# Side-chain preferences of a minibinder against a Dendrobium mitochondrial protein

The target is a mitochondrial protein from Dendrobium.

Target sequence: MFSFKCNTLINAQLAGSLQSLTVTRPDIAFATNVICQHMHAPTTYDHQLLKRLLRYIKGTLHYGLPLSKGELKLTTYSDADWAADMDERKFVSGFCTYLGSNLILWSVKKQATVARSSTEAEYRALAAATSDVLWLRRLMADFHVPRSQATSIFCDNISTLTLAHNPVFHARTKHIEIDHHFISDRIRHNTIDVSHISSLDQPADILTKPLSATRFSSLRDKLTIC

Starting minibinder: EGKFHKIFIKALDEVIEEINEEIADELDKEEFKNSFLNNVITILENVEDKNEDLEDLIEDLKERRVKVLEKILEILKRENQ

Predicted structure:
């Protein structure tokens, strides 16, 4: 109970920070456009402009609560929004990783490639999350804090879970064959454990989906009533 | 290492120094730097049609984030002993 309440409060601060990073937000689109314009033809004025941009990004962060003591256990959540850009048929994928109760790594990306289904989009997101989990496990081992237990990765797509645990390819999945071998090998060797989470409890949704006012209020209320 | 990379890093280093001056607690400082670097990397990774200079910059920022994460792990390991 006490640990759950503390984790909830920490997540509220970081959820607010993650909300500012959705790739569909106008301020993020503005930042990427500024960078794109200046990377091809940099001028002497660009240092001051980039400094103002970086200060803006810094200012969107809230001063978080201190990282808390606890078990140094990695937990990852992955998600994708297949319909995020119906006009260009691109999807947004994201994941976030906790060390104990502490959110330490996240990523969100609007993918350049087209996914043929929500299951394919979720599977590609799972592969990206798995890659970062492996990297974090190596980092922790190099720091003499190795992880012998499988790292839990949660997703909310049942078809993706079924595909991840099925060693037999189907013709409809040949286009993700490399990702499938990668994920299934890591499950077989007990490096990761891919498990289901309800869509309502999926924190990676903050990265991949526009939050409705109702859902944002619900997440905020759950996180602030401790 | 191109002109944009150098200009960006110069600006980044100045903002990181502001963070170092504004936050006294060692763990809070590293956590804030980690969050800041994660956000900057996310923005850069979502730029379309990246050139080699921007790709090199992204990798440089990821290496800088590794050092911040190592410091966080060091602090948390010390506090769990």
């Amino acid at each position: 109970m006490f640990s759950f309440k503390c984790n909830t409060l920490i997540n509220a601060q970081l959820a607010g920070s993650l909300q500012s990073l959705t790739v569909t937000r106008p301020d993020i689109a503005f930042a990427t456009n500024v960078i794109c314009q200046h990377m091809h033809a940099p001028t002497t004025y660009d240092h001051q402009l980039l400094k103002r941009l970086l200060r803006y990004i810094k200012g969107t962060l809230h001063y978080g609560l201190p990282l808390s003591k606890g078990e140094l256990k990695l937990t990852t959540y992955s998600d994708a929004d297949w319909a995020a850009d119906m006009d260009e048929r691109k999807f947004v994928s994201g994941f976030c990783t906790y060390l104990g109760s502490n959110l330490i790594l996240w990523s969100v990306k609007k993918q350049a490639t087209v996914a043929r289904s929500s299951t394919e989009a979720e599977y590609r997101a799972l592969a990206a999350a798995t890659s970062d989990v492996l990297w974090l496990r190596r980092l922790m081992a190099d720091f003499h804090v190795p992880r012998s237990q499988a790292t839990s990765i949660f997703c909310d797509n049942i078809s993706t879970l079924t595909l991840a645990h099925n060693p037999v390819f189907h013709a409809r999945t040949k286009h993700i064959e490399i990702d499938h071998h990668f994920i299934s090998d890591r499950i077989r060797h007990n490096t990761i454990d891919v498990s289901h989470i309800s869509s309502l409890d999926q924190p990676a949704d903050i990265l991949t989906k526009p939050l409705s006012a109702t859902r944002f209020s619900s997440l905020r209320d759950k996180l602030t009533i401790c | 290492e191109g002109k944009f990379h150098k200009i960006f890093i110069k600006a980044l280093d100045e903002v990181i120094e502001e963070i170092n001056e504004e936050i006294a607690d060692e763990l809070d400082k590293e956590e804030f730097k980690n969050s800041f670097l994660n956000n900057v990397i996310t923005i850069l990774e979502n730029v379309e049609d990246k050139n080699e200079d921007l790709e090199d910059l992204i990798e440089d920022l990821k290496e800088r984030r590794v050092k911040v994460l190592e410091k966080i792990l060091e602090i948390l390991k010390r506090e769990n002993q």

All structures and binding changes are computational predictions, unconfirmed by measurement.

## The basic patch and the loop around target P66

The first step is L12V+E22D+L76F. Binder L12 rests on target L54, E22 forms a salt bridge with target K58, and L76 touches target L72. Modelled binding drops, so the starting sequence remains the working design. V12 keeps its partner and F76 also reaches target G70 and L99, but D22 only grazes K58. Losing that salt bridge is a plausible cost.

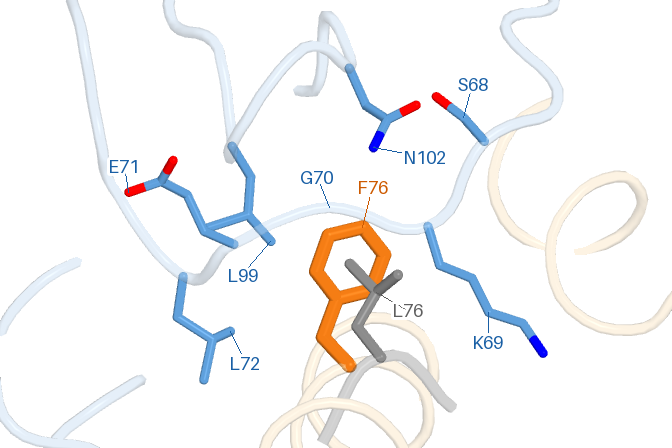
L76F, with the old side chain gray, the new one orange, and target residues including G70, L72 and L99 blue. The close-ups each come from a single predicted structure, whose polar contacts are dashed; only those that persist from model to model count as bonds in the text.

In E18D+D28K+E31L, the original residues respectively pair with target R55 and K58, touch target P66, and touch target L67. This step is predicted to enhance affinity and becomes the working design. D18 retains the R55 bridge, K28 stays on P66, and L31 meets target P66 and N102. Fewer acids and more hydrocarbon may suit this largely nonpolar loop, although no mutation is isolated.

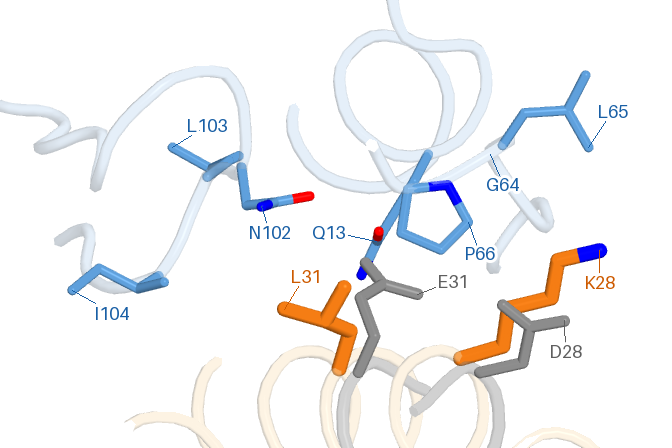
E31L and D28K beside target L65, P66 and N102.

## The central helix and neighbouring strands

N34S+F36W+E70K alters a hydrogen bond to the target's I104 backbone, a ring against target L54, I57, K58 and L61, and a glutamate on target L139 and F143. The interface is expected to become much weaker. No reliable binding arrangement emerges; tryptophan may be too large for this site.

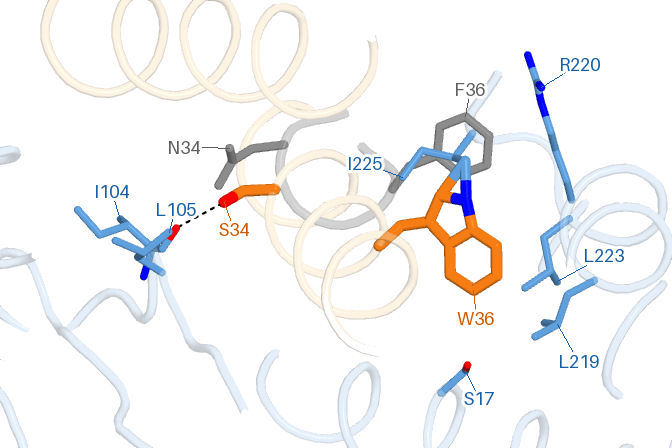
F36W and N34S, shown with target S17, I104, L105 and L223.

F4W+L27V+F36Q changes the same ring, together with binder F4, on target H38, M39 and L50, and binder L27, on target P66 and S68. Calculations indicate that it strongly disfavors complex formation. The binder's placement is uncertain, but polar glutamine seems a poor match for the aliphatic surroundings of position 36.

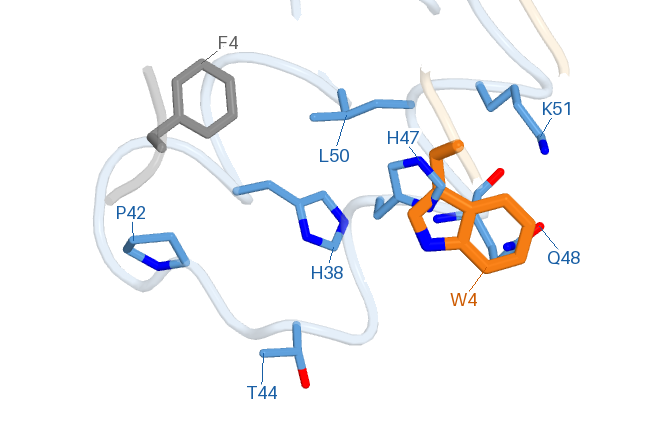
F4W overlaid on the earlier pose, near target H38, P42 and L50.

With I19D+N38V+R65L, the residues replaced touch target K58, W106 and L105 respectively, N38 also hydrogen-bonding to the backbone. Binding falls sharply in the model. The new contacts are unresolved, though valine's side chain cannot supply that hydrogen bond, which may contribute.

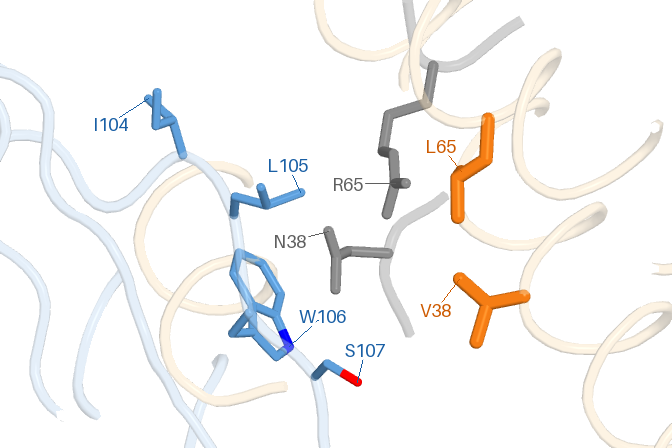
N38V and R65L overlaid on the earlier pose, beside target L105 and W106.

## Charged edges and adjoining packing

K10I+E22H+E79N replaces a lysine on target H47, the partner of target K58, and a glutamate skimming target S68 and K69. It is predicted to reduce affinity relative to the working design. I10 still meets H47 and N79 rests on S68, but H22 has no lasting partner, again suggesting that the K58 bridge matters.

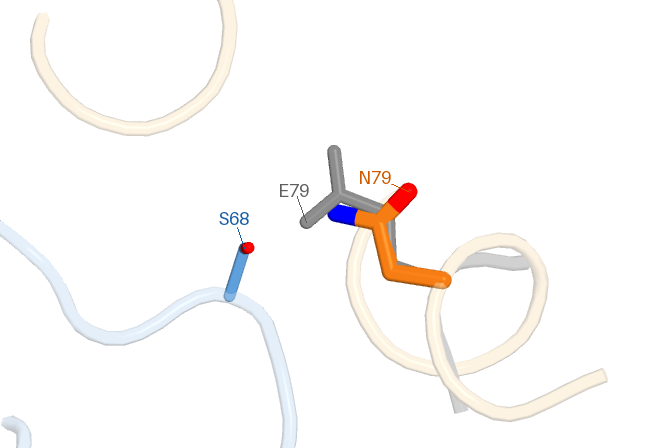
E79N beside target S68.

K28E+L31E+N38D puts acids where the binder meets target P66, N102 and W106. The computed interface becomes far weaker, with no dependable geometry. Negative charge near the P66 loop may be unfavorable, consistent with the second step.

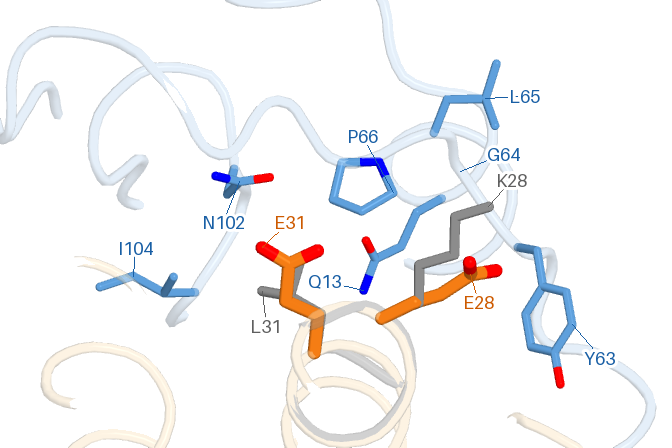
L31E and K28E overlaid on the earlier pose, near target Y63, P66 and N102.

A11V+S35N+R65F changes an alanine against target L50 and K51, a serine on target W106, and an arginine on target L105. By calculation, complex formation is heavily disfavored. The contacts cannot be trusted, but positions 11 and 35 may have room only for small side chains.

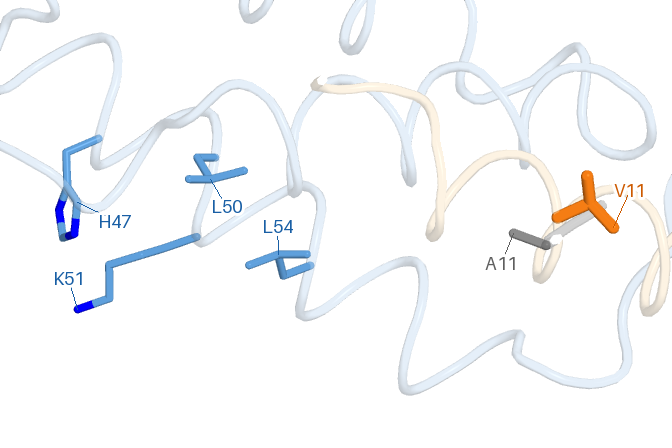
A11V with target H47, L50, K51 and L54.

In E14I+F36Y+L54F, binder E14 initially hydrogen-bonds to target H47 and pairs with target K51, F36 lies against the target's central helix, and binder L54 touches target M39. Predicted binding drops steeply, and the binder finds no settled position. Lost polar bonds and bulkier side chains are both possible causes.

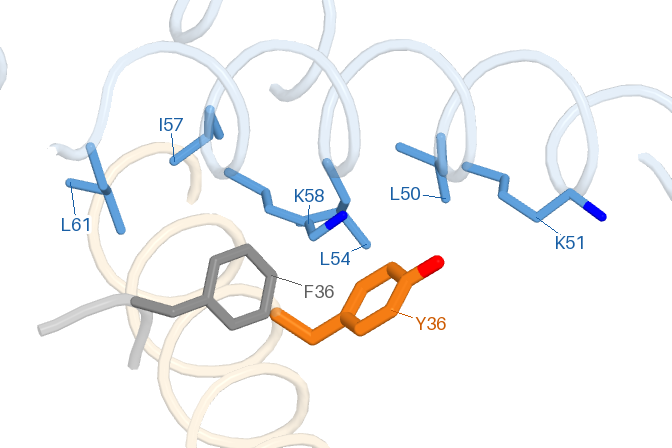
F36Y overlaid on the earlier pose, among target L54, I57, K58 and L61.

K28R+F36L+N46M replaces the lysine on target P66, the same central ring, and an asparagine bonded to the backbone of target V108 and K110. Affinity is predicted to improve, and these mutations join the working design. R28 spreads across target Y63, L65 and P66, M46 lies against target I28, V108 and K109, and L36 touches only target K58. Binder K3 and S35 also gain hydrogen bonds to the target backbone. Broader packing at 28 and 46 may outweigh the contacts surrendered, but the contributions cannot be separated.

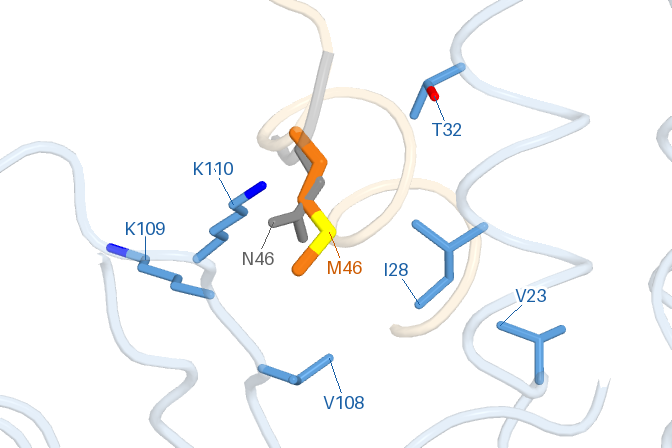
N46M beside target I28, V108, K109 and K110.

## Hydrophobic surfaces and the binder's loop

F32E+V40Y+N51V alters a ring on target K58, L61 and Y63, a valine grazing target L54, and an asparagine brushing target M39 and H40. A much weaker interface is expected. No credible arrangement results; exchanging aromatic packing for a charge probably hurts, and tyrosine may crowd position 40.

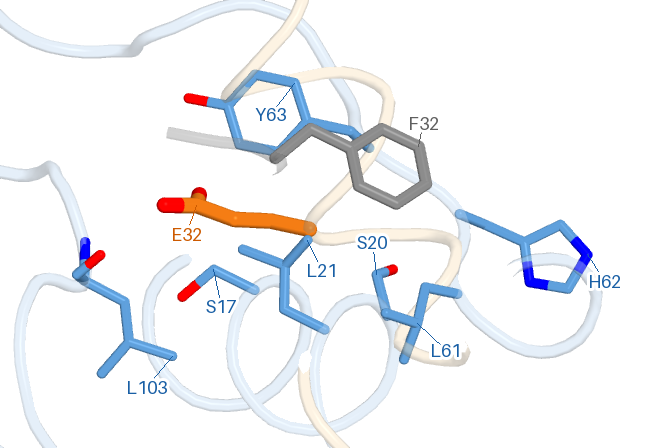
F32E overlaid on the earlier pose, near target L21, L61 and Y63.

N34S+L73K+L76A changes the partner of the target's I104 backbone, a leucine on target L139, M140 and F143, and another on target L72 and L99. The calculations strongly disfavor this complex. The binder shifts, leaving A76 on target L9, with S34 and K73 only brushing target Q19 and Q13. The leucines probably help anchor the binder's third helix.

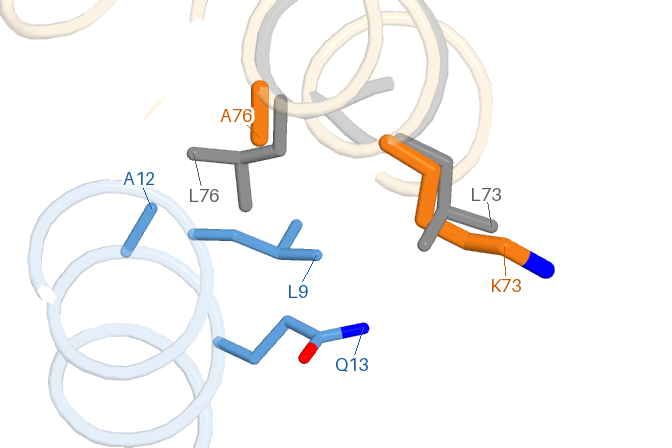
L76A and L73K near target L9, A12 and Q13, with the old binder laid onto the new pose.

E14N+E48F+N51L replaces the salt-bridge partner of target K51 and loop residues that skim target M39 and H40. Binding falls greatly, according to the model. No firm contacts are available to explain this, although neutral N14 cannot preserve the salt bridge.

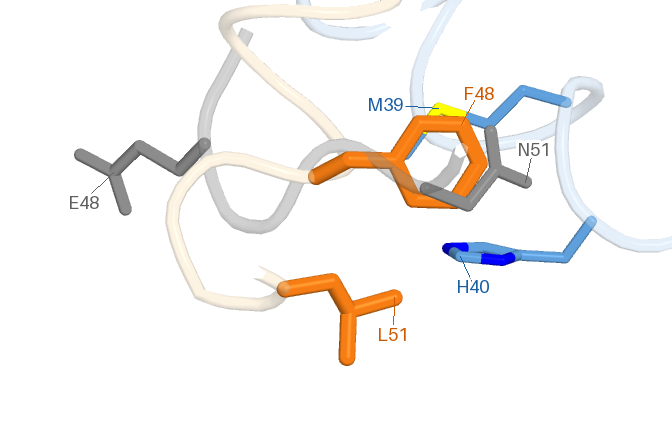
E48F and N51L overlaid on the earlier pose, beside target M39 and H40.

In S35Y+M46I+R65F, the serine initially bonds to the target's L21 backbone, the methionine meets target I28, V108 and K109, and the arginine touches target L105. A large reduction in affinity is predicted, with the placement unresolved. Enlarging position 35 is again suspect, but both steps that do so also contain R65F.

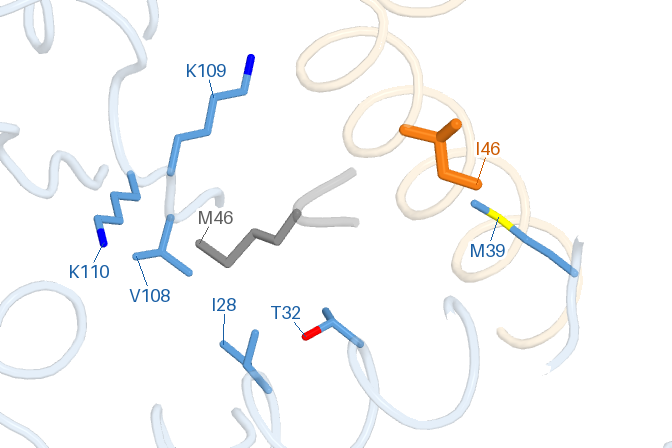
M46I overlaid on the earlier pose, near target I28, V108 and K109.

E22R+L73I+L76K reverses the charge facing target K58 and changes the leucines on the target's F143 and L72 patches. The modelled interface becomes much weaker. R22 has no stable partner and I73 retains only F143, while K76 keeps its packing and adds hydrogen bonds to target S68 and N102. These bonds apparently cannot offset the lost bridge and thinner packing at 73.

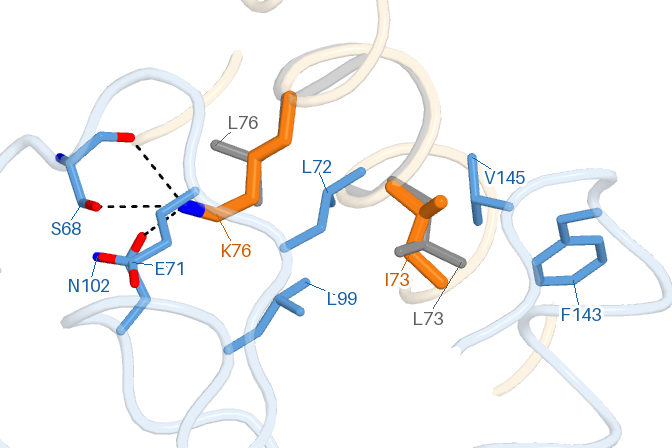
L76K and L73I with target S68, L72, L99, N102 and F143.

E14G+N34Y+V47G replaces the partners of target K51 and I104, along with a valine on target T32, I35 and M39. Calculations indicate that complex formation is strongly disfavored, and give no reliable structure. Glycine removes side-chain contacts and may also loosen the binder's helix and loop.

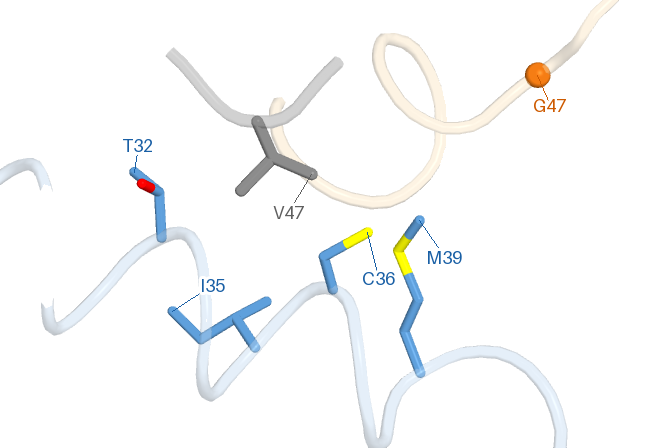
V47G overlaid on the earlier pose, beside target T32, I35 and M39.

## The perimeter of the interface

D18E+R28D+M46N restores starting residues at positions now facing target R55, the target's P66 loop, and target I28, V108 and K109. Modelled binding drops sharply. E18 bridges both R55 and K58, and N46 bonds to the V108 backbone, but D28 merely grazes target L67. Since L36 remains, the result suggests that packing by R28, M46 or both is worth more than the recovered polar bonds.

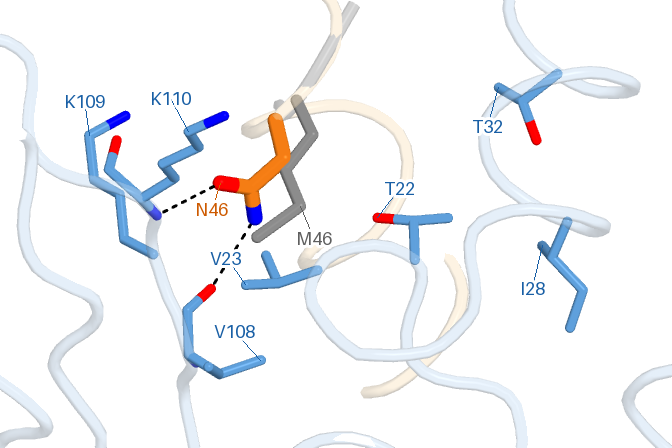
M46N beside target I28, V108, K109 and K110.

K3T+I19R+L73I changes a lysine bonded to the target's P42 backbone, an isoleucine on target K58, and the leucine on target L139, M140 and F143. It is predicted to reduce affinity greatly, leaving the geometry uncertain. R19 may repel K58, and I73 may again pack less fully. As I19D also accompanies a large loss, position 19 may simply prefer hydrocarbon.

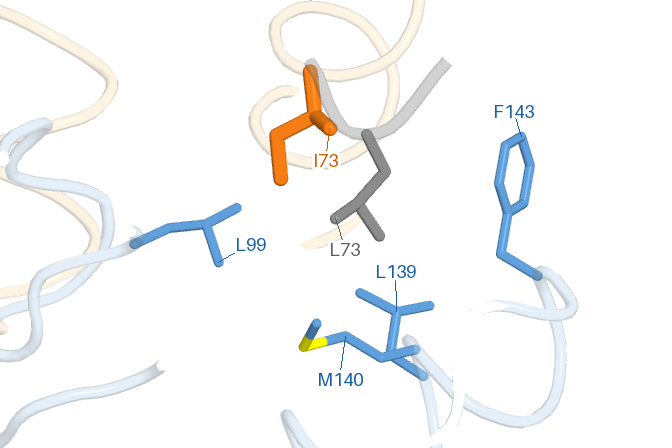
L73I overlaid on the earlier pose, near target L139, M140 and F143.

## The interface as a whole

The best design carries E18D+D28R+E31L+F36L+N46M and is predicted to bind better than the start, with a confidently modelled interface.

Final sequence: EGKFHKIFIKALDEVIEDINEEIADELRKELFKNSLLNNVITILEMVEDKNEDLEDLIEDLKERRVKVLEKILEILKRENQ

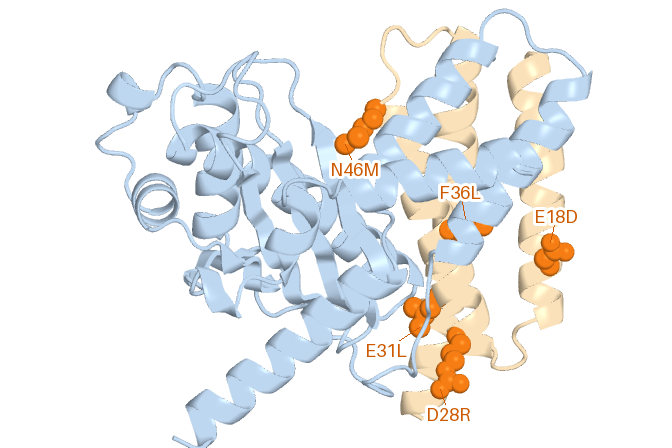
The whole final complex, with the target pale blue, the binder pale orange, and side chains that differ from the start as orange spheres.

Because the mutations come in groups, preferences at single positions remain inferences. On the binder's first helix, the predictions favor a nonpolar face (F4, F8, A11, L12, V15 and I19) along the target's L50–K58 stretch, bordered by acids at 14, 18 and 22 for target K51, R55 and K58. Aspartate suffices at 18, whereas 22 appears to need glutamate's reach.

On the second helix and following loop, they favor R28, L31 and aromatic F32 around target Y63, leucine at 36, and hydrophobic I43, M46 and V47 along the target's I28–I35 stretch. Compact polar residues at 34, 35 and 39 bond to the target backbone. On the third helix, leucines at 73 and 76 suit the target's F143 and L72 patches.

The predictions argue against acids facing the target's P66 loop, charges at binder positions 19, 32 and 73, larger side chains at 11 and 35, and tryptophan, tyrosine or glutamine at 36. They generally favor keeping hydrophobic packing over trading it for polar bonds.